Designing a minibinder for a Sphingomonadales DUF6894 protein

A phenylalanine on a strand is the landmark of this site on the target, a DUF6894 domain-containing protein from Sphingomonadales. The site also takes in a largely nonpolar helix face and a loop mixing valines with acidic residues.

Target sequence: MPRYYFNVCCDRFEATDVVGEYCRDRTAAHQEALRAARAIVRKQLSAEELPQRGWIEVEDERHRTILRVPLRSVAY

Starting binder, 89 residues in four helices: SLLDDLKKVRAQVNEALKSKEKELRRVFKVLAPLVDEMMDMAKKGKTKKEFFDAIKKYEDLAERDFPGSLFTFDVFFYKLKKVIRHHHQ

Predicted starting complex, target first:
Amino acid sequence: MPRYYFNVCCDRFEATDVVGEYCRDRTAAHQEALRAARAIVRKQLSAEELPQRGWIEVEDERHRTILRVPLRSVAY
Amino acid sequence: SLLDDLKKVRAQVNEALKSKEKELRRVFKVLAPLVDEMMDMAKKGKTKKEFFDAIKKYEDLAERDFPGSLFTFDVFFYKLKKVIRHHHQ
Repeated sequence: MPRYYFNVCCDRFEATDVVGEYCRDRTAAHQEALRAARAIVRKQLSAEELPQRGWIEVEDERHRTILRVPLRSVAY
Repeated sequence: SLLDDLKKVRAQVNEALKSKEKELRRVFKVLAPLVDEMMDMAKKGKTKKEFFDAIKKYEDLAERDFPGSLFTFDVFFYKLKKVIRHHHQ
């Protein structure tokens, strides 16, 4: 089962994922990125704290970016 | 190992302390002692609950004292929790 890394990128910093997650495929990794985004955004319930240009950057085992999930895509 | 991964996180804290962004330097000055505490806890074989309790202490501090930086703190707290979960199941 392949390992994927889920970096949080926003504004002028990046929080690199040092452990990763095993996902069956790219579709499962996309779902995991959505879960990560929701976990971060959920703590930002007060107004206007979510950066407009934040995203989860998903990397494969060779650290190549394969998809990005904007944090605002899970905000509501 | 948990300690090895926390050392990688500590290295990221060291880079953030050199940031041109004053907010990042301020946030990571607060987070550095948490990561150091967690590295010591890893050497002592502390439990998952003990790690989460240590993080919670800093979550409360950030909410109380640094409300304008909560997003940056919460991204890093999420990262720390992910490392702990990985090594405890």

All structures here are modelled, and every effect on binding comes from calculation rather than experiment. Each trial makes substitutions in the current lead, the best binder design so far.

Q: What comes of changing leucine 70 to threonine, aspartate 74 to asparagine and valine 75 to tryptophan?

A: The result is a poorer predicted binder than the start. Trp75 keeps the valine's contacts with target Val8 and Phe13 and adds Ala15 and Ile40, but neutral Asn74 gives up a salt bridge to target Lys43 and a hydrogen bond to Gln44. The added bulk may not repay those losses.

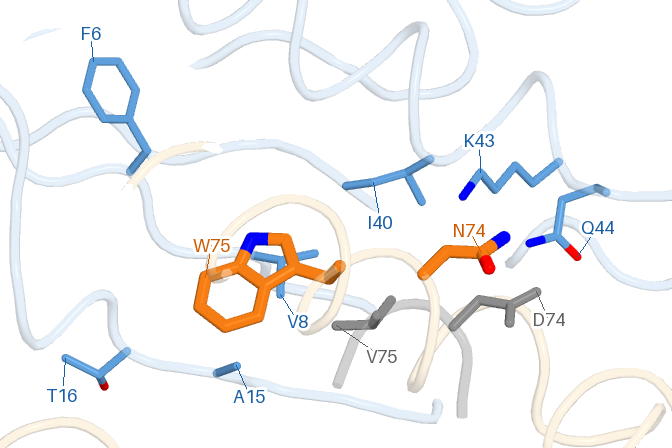
Valine 75 to tryptophan and aspartate 74 to asparagine near target Val8 and Lys43, with old side chains gray, new ones orange and target residues blue. These views use one predicted model apiece and draw its polar contacts as dashes; a bond that most other predictions lack is treated as absent in the text.

Q: How about lysine 8 to tyrosine, leucine 24 to isoleucine and phenylalanine 71 to leucine?

A: The calculation disfavors them. Binder positions 8 and 24 keep their partners, while the smaller side chain at 71 holds target Leu50 and Pro51 but loses target Leu71. It may fill this nonpolar patch less well.

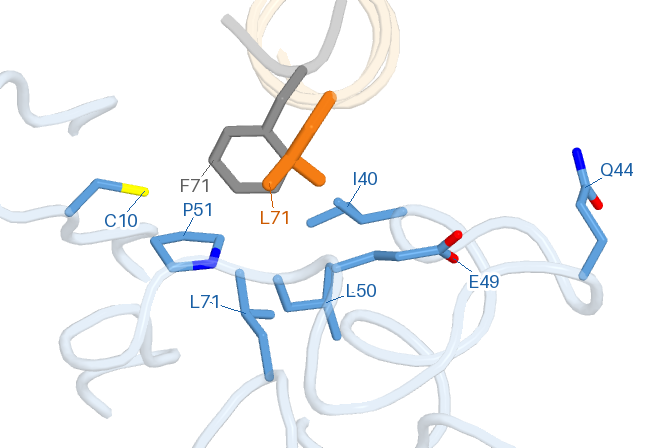
Phenylalanine 71 to leucine, with target Leu50, Pro51 and Leu71.

Q: What follows from phenylalanine 71 to valine, aspartate 74 to asparagine and tyrosine 78 to phenylalanine?

A: The predicted effect is negative. Val71 reaches only target Leu50, Asn74 loses the bridge to target Lys43, and Phe78 loses target Ala39. Any of these could contribute.

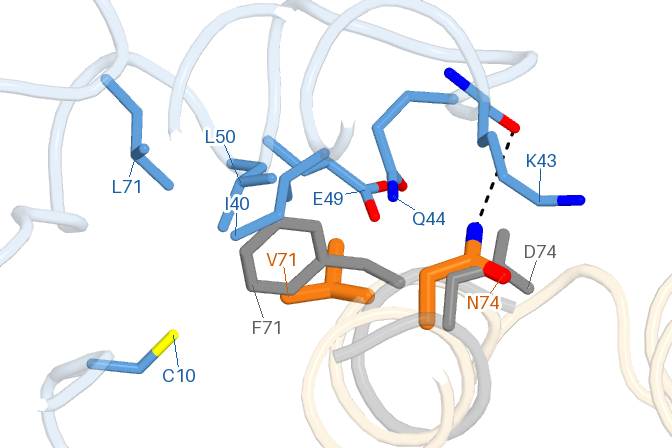
Phenylalanine 71 to valine and aspartate 74 to asparagine, with target Lys43 and Leu50.

Q: And aspartate 5 to alanine with glutamate 59 to histidine?

A: This is a far poorer predicted binder. Ala5 only grazes target Val19, against which the aspartate rests, and His59 drops a salt bridge to target Lys43. The trial cannot separate lost packing from lost charge.

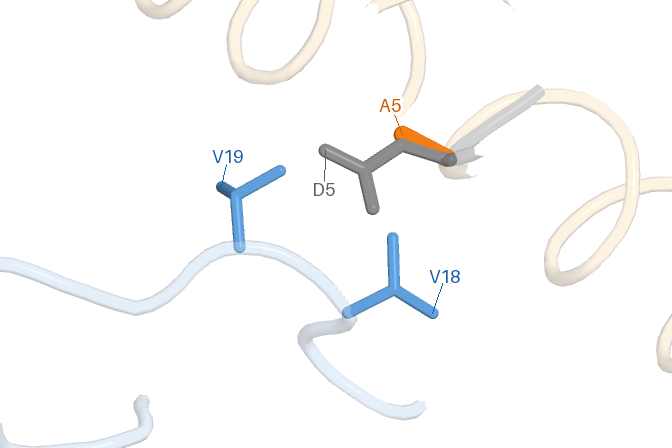
Aspartate 5 to alanine, with target Val18 and Val19.

Q: What do leucine 6 to isoleucine and glutamine 12 to serine do?

A: They give a better predicted binder, which becomes the current lead. Neither new residue in helix 1 touches the target steadily, so the contacts do not explain the gain. In this lead's model, binder Asp74 pairs with target Arg42 instead of Lys43.

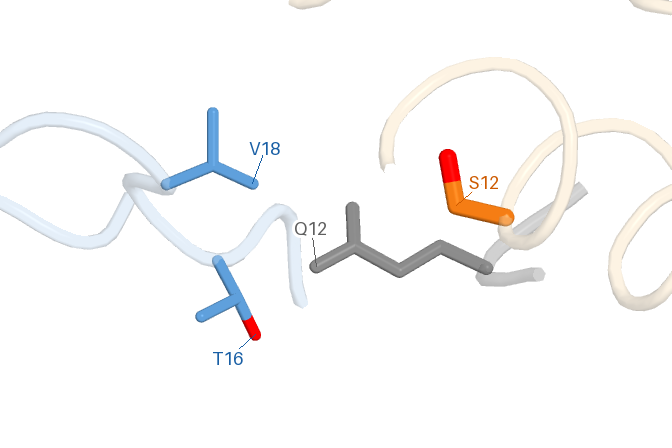
Glutamine 12 to serine, with target Thr16 and Val18.

Q: How does aspartate 5 to asparagine fare alongside histidine 86 to glutamine?

A: The pair is strongly disfavored by the calculation. Asn5 still meets target Val19, but Gln86 leaves it for the target's Gly20 backbone and Glu21. Binder Lys82 also loses packing against target Asp17 and Val19, suggesting that helix 4 sits less well on this loop.

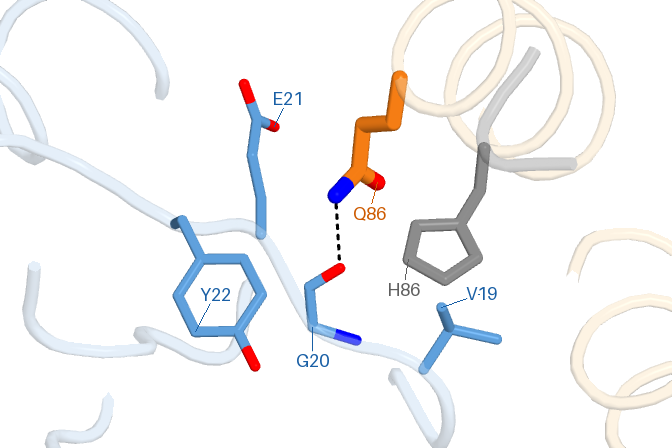
Histidine 86 to glutamine, with target Val19, Gly20 and Glu21.

Q: What about glutamate 23 to methionine and aspartate 74 to glutamate?

A: Their predicted effect is negative. Glu74 keeps the salt bridge to target Arg42, whereas uncharged Met23 loses one to target Arg12. That loss is a plausible cause, though the longer acid may also cost something.

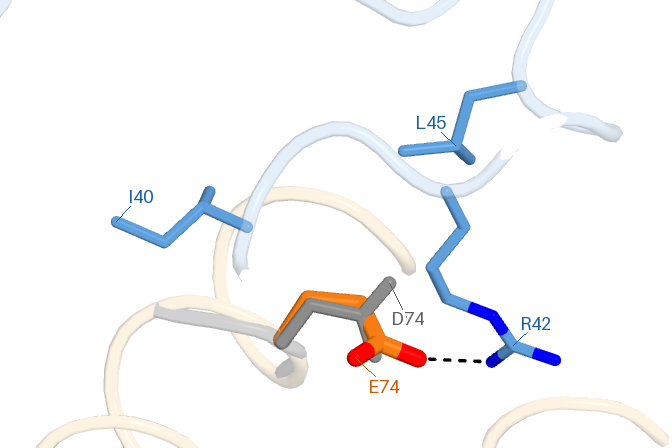
Aspartate 74 to glutamate, with target Ile40, Arg42 and Leu45.

Q: What happens with phenylalanine 71 to tyrosine and histidine 86 to phenylalanine?

A: The design becomes a much poorer predicted binder. Tyr71 gains target Gln44 but loses Phe13 and Leu50, perhaps because its hydroxyl suits the nonpolar patch badly. Phe86 still lies against target Val19, though without histidine's polar nitrogens.

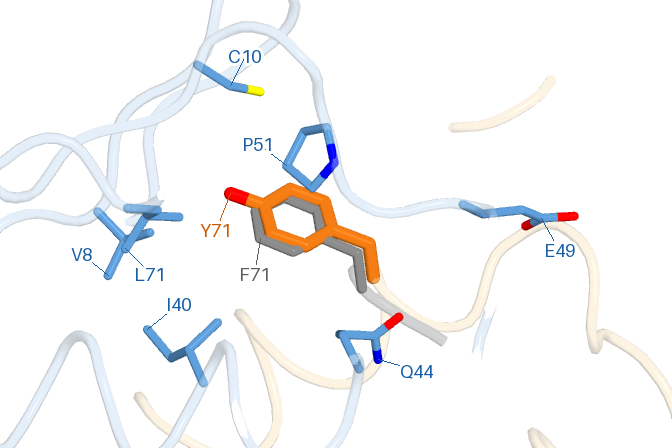
Phenylalanine 71 to tyrosine, with target Ile40, Gln44 and Pro51.

Q: How do aspartate 5 to asparagine, glutamate 21 to aspartate and glutamate 63 to alanine fare?

A: Predicted binding is about unchanged, and the current lead stays. Binder Asp21 gains a salt bridge to target Arg12 while Ala63 loses one to target Arg42, so the two may cancel. Asn5 seems tolerable, which points to Gln86 as the likelier problem in their earlier pairing.

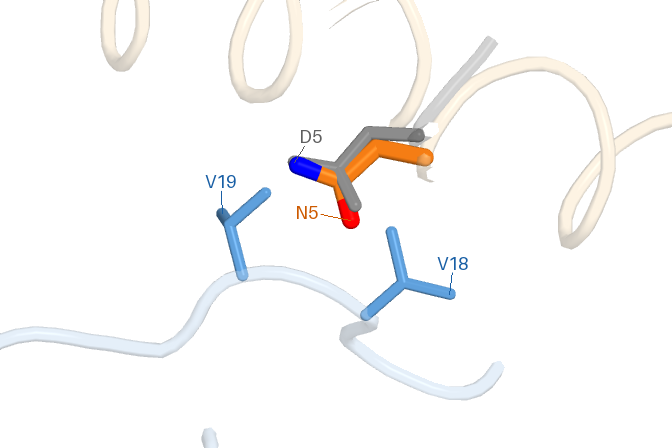
Aspartate 5 to asparagine, with target Val18 and Val19.

Q: What comes of glutamate 23 to leucine, valine 75 to isoleucine and tyrosine 78 to alanine?

A: The calculation strongly disfavors them and cannot place the binder reliably, so the new contacts are unknown. In the current lead, Tyr78 covers Ala36, Ala39 and Ile40 on the target helix. Alanine could leave a gap there, but the other substitutions may matter too.

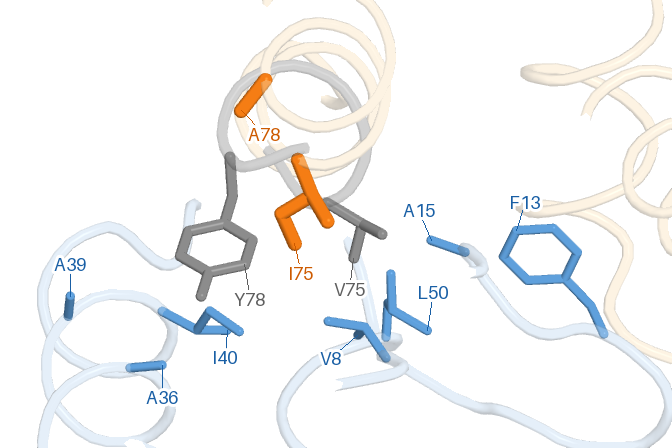
Valine 75 to isoleucine and tyrosine 78 to alanine, with target Phe13, Ala36 and Ile40.

Q: And aspartate 5 to asparagine, tyrosine 78 to histidine and lysine 79 to methionine?

A: The predicted effect is positive, and all three enter the current lead. Met79 trades lysine's hydrogen bond to the target Thr16 backbone for packing against target Asn7, Val8, Ala15, Thr16 and Asp17. His78 retains target Ala36 and Ile40, and Asn5 retains target Val19. A flexible nonpolar chain settling across the strands is a likely explanation, although no trial isolates it.

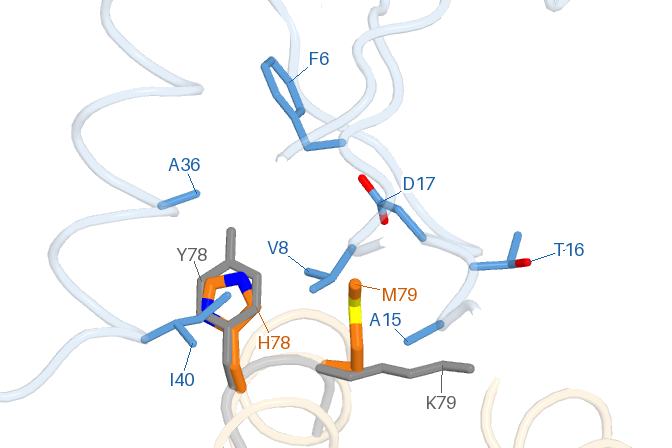
Lysine 79 to methionine and tyrosine 78 to histidine, with target Val8, Ala15 and Ala36.

Q: What do glutamate 21 to tyrosine, glutamate 63 to serine and histidine 78 to phenylalanine do?

A: They make a poorer predicted binder. Tyr21 leans on target Arg12 and Phe78 adds target Ala39, but binder positions 63 and 74 both lose their bridges to target Arg42. Extra packing and a bridge from binder Glu59 to target Lys43 apparently fail to compensate.

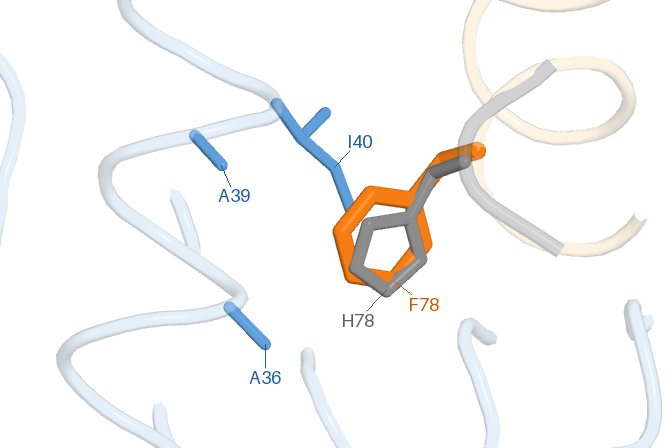
Histidine 78 to phenylalanine, with target Ala36, Ala39 and Ile40.

Q: How about serine 12 to glutamine and lysine 57 to serine?

A: The calculation favors the pair, which joins the current lead. Gln12 rests against target Thr16 and hydrogen bonds to its backbone, which serine seems too short to reach. Binder Glu21 also gains a bridge to target Arg12, while Ser57 makes no lasting contact. Since glutamine leaves in an earlier favored trial, its value may depend on its surroundings, or the accompanying substitutions may be responsible.

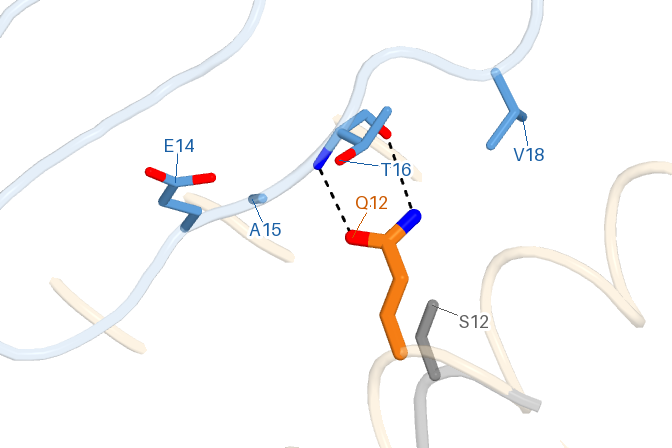
Serine 12 to glutamine, with target Thr16 and Val18.

Q: What follows from glutamate 21 to histidine and leucine 24 to tyrosine?

A: The predicted effect is negative. Tyr24 in helix 2 adds target Phe13, but His21 in the preceding loop loses both packing and a salt bridge with target Arg12. An acid probably suits that arginine better.

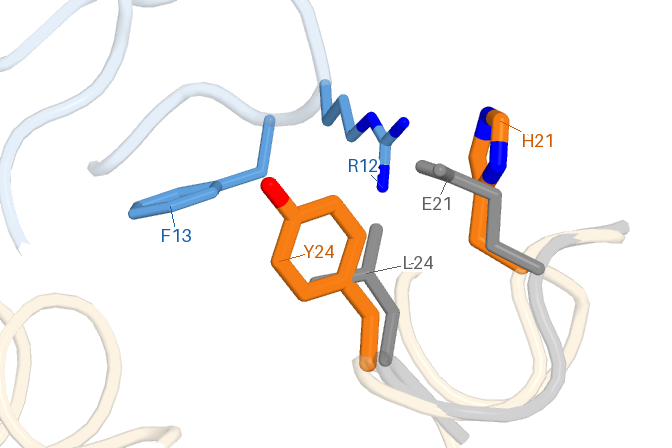
Leucine 24 to tyrosine and glutamate 21 to histidine, with target Arg12 and Phe13.

Q: What happens with lysine 82 to tyrosine and histidine 86 to phenylalanine?

A: A far poorer predicted binder results. Tyr82 finds target Phe6 and a backbone hydrogen bond but forfeits salt bridges to target Asp17 and Glu21. Phe86 leaves target Val19, and binder Arg85 comes close to the like-charged target Arg35. Worse charge matching may outweigh the new contacts.

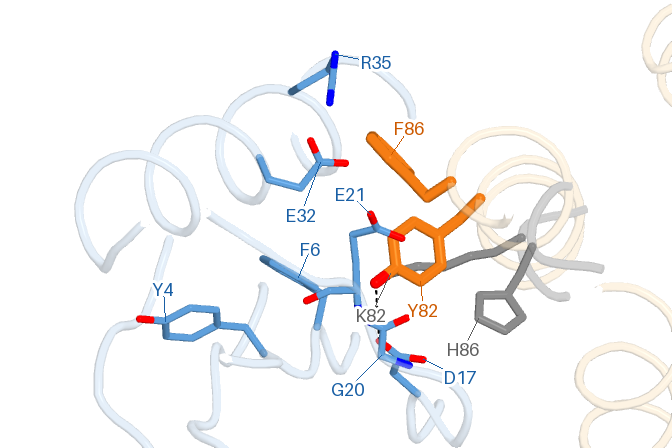
Lysine 82 to tyrosine and histidine 86 to phenylalanine, with target Asp17, Glu21 and Arg35.

Q: What about lysine 8 to tryptophan, glutamine 12 to isoleucine and phenylalanine 76 to glutamine?

A: These are strongly disfavored by the calculation. Trp8 keeps target Val18, but the Ile12 side chain cannot hydrogen bond to target Thr16, and polar Gln76 only brushes target Phe13 and Ala15, which the phenylalanine covers. Binder Glu21 also loses target Arg12, so several losses may add up.

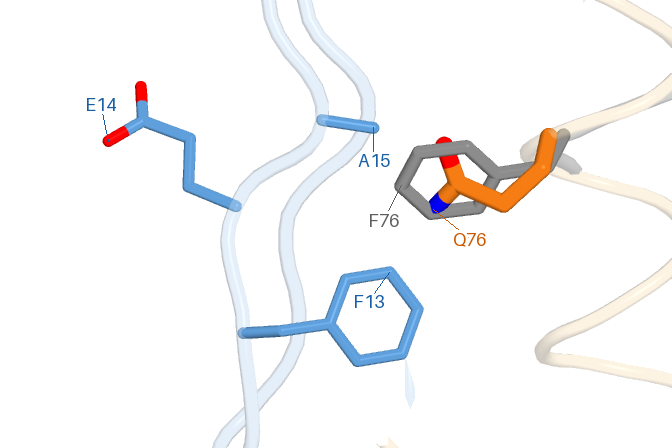
Phenylalanine 76 to glutamine, with target Phe13, Glu14 and Ala15.

The best design overall is a far better predicted binder than the start, with a confidently modelled interface. It carries aspartate 5 to asparagine, leucine 6 to isoleucine, lysine 57 to serine, tyrosine 78 to histidine and lysine 79 to methionine, with Gln12 restored.

Final sequence: SLLDNIKKVRAQVNEALKSKEKELRRVFKVLAPLVDEMMDMAKKGKTKKEFFDAIKSYEDLAERDFPGSLFTFDVFFHMLKKVIRHHHQ

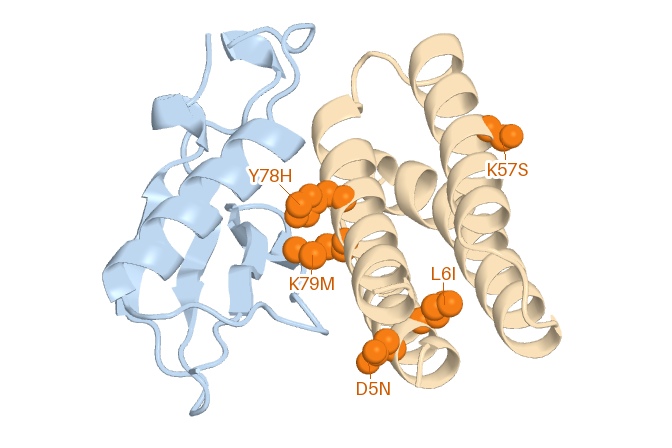
The final complex, with the target pale blue, the binder pale orange and side chains that differ from the start as orange spheres.

The predictions favor an interface carried by helix 4, though each preference is inferred from grouped substitutions. Nonpolar Phe71, Val75 and Phe76 gather around target Phe13, Met79 spans the strands, and a ring at binder position 78 covers target Ala36 and Ile40. Further along, positive Lys82 meets target Asp17 and Glu21, and His86 rests on target Val19.

Around this core, the calculation favors acids at binder positions 21, 63 and 74 facing target Arg12 and Arg42, with Asn5, Lys8 and Gln12 reaching the target loop from Thr16 to Val19. It disfavors designs that shrink Phe71 or give it a hydroxyl, make position 76 polar, strip the ring from position 78, replace His86, or trade salt bridges for aromatic bulk.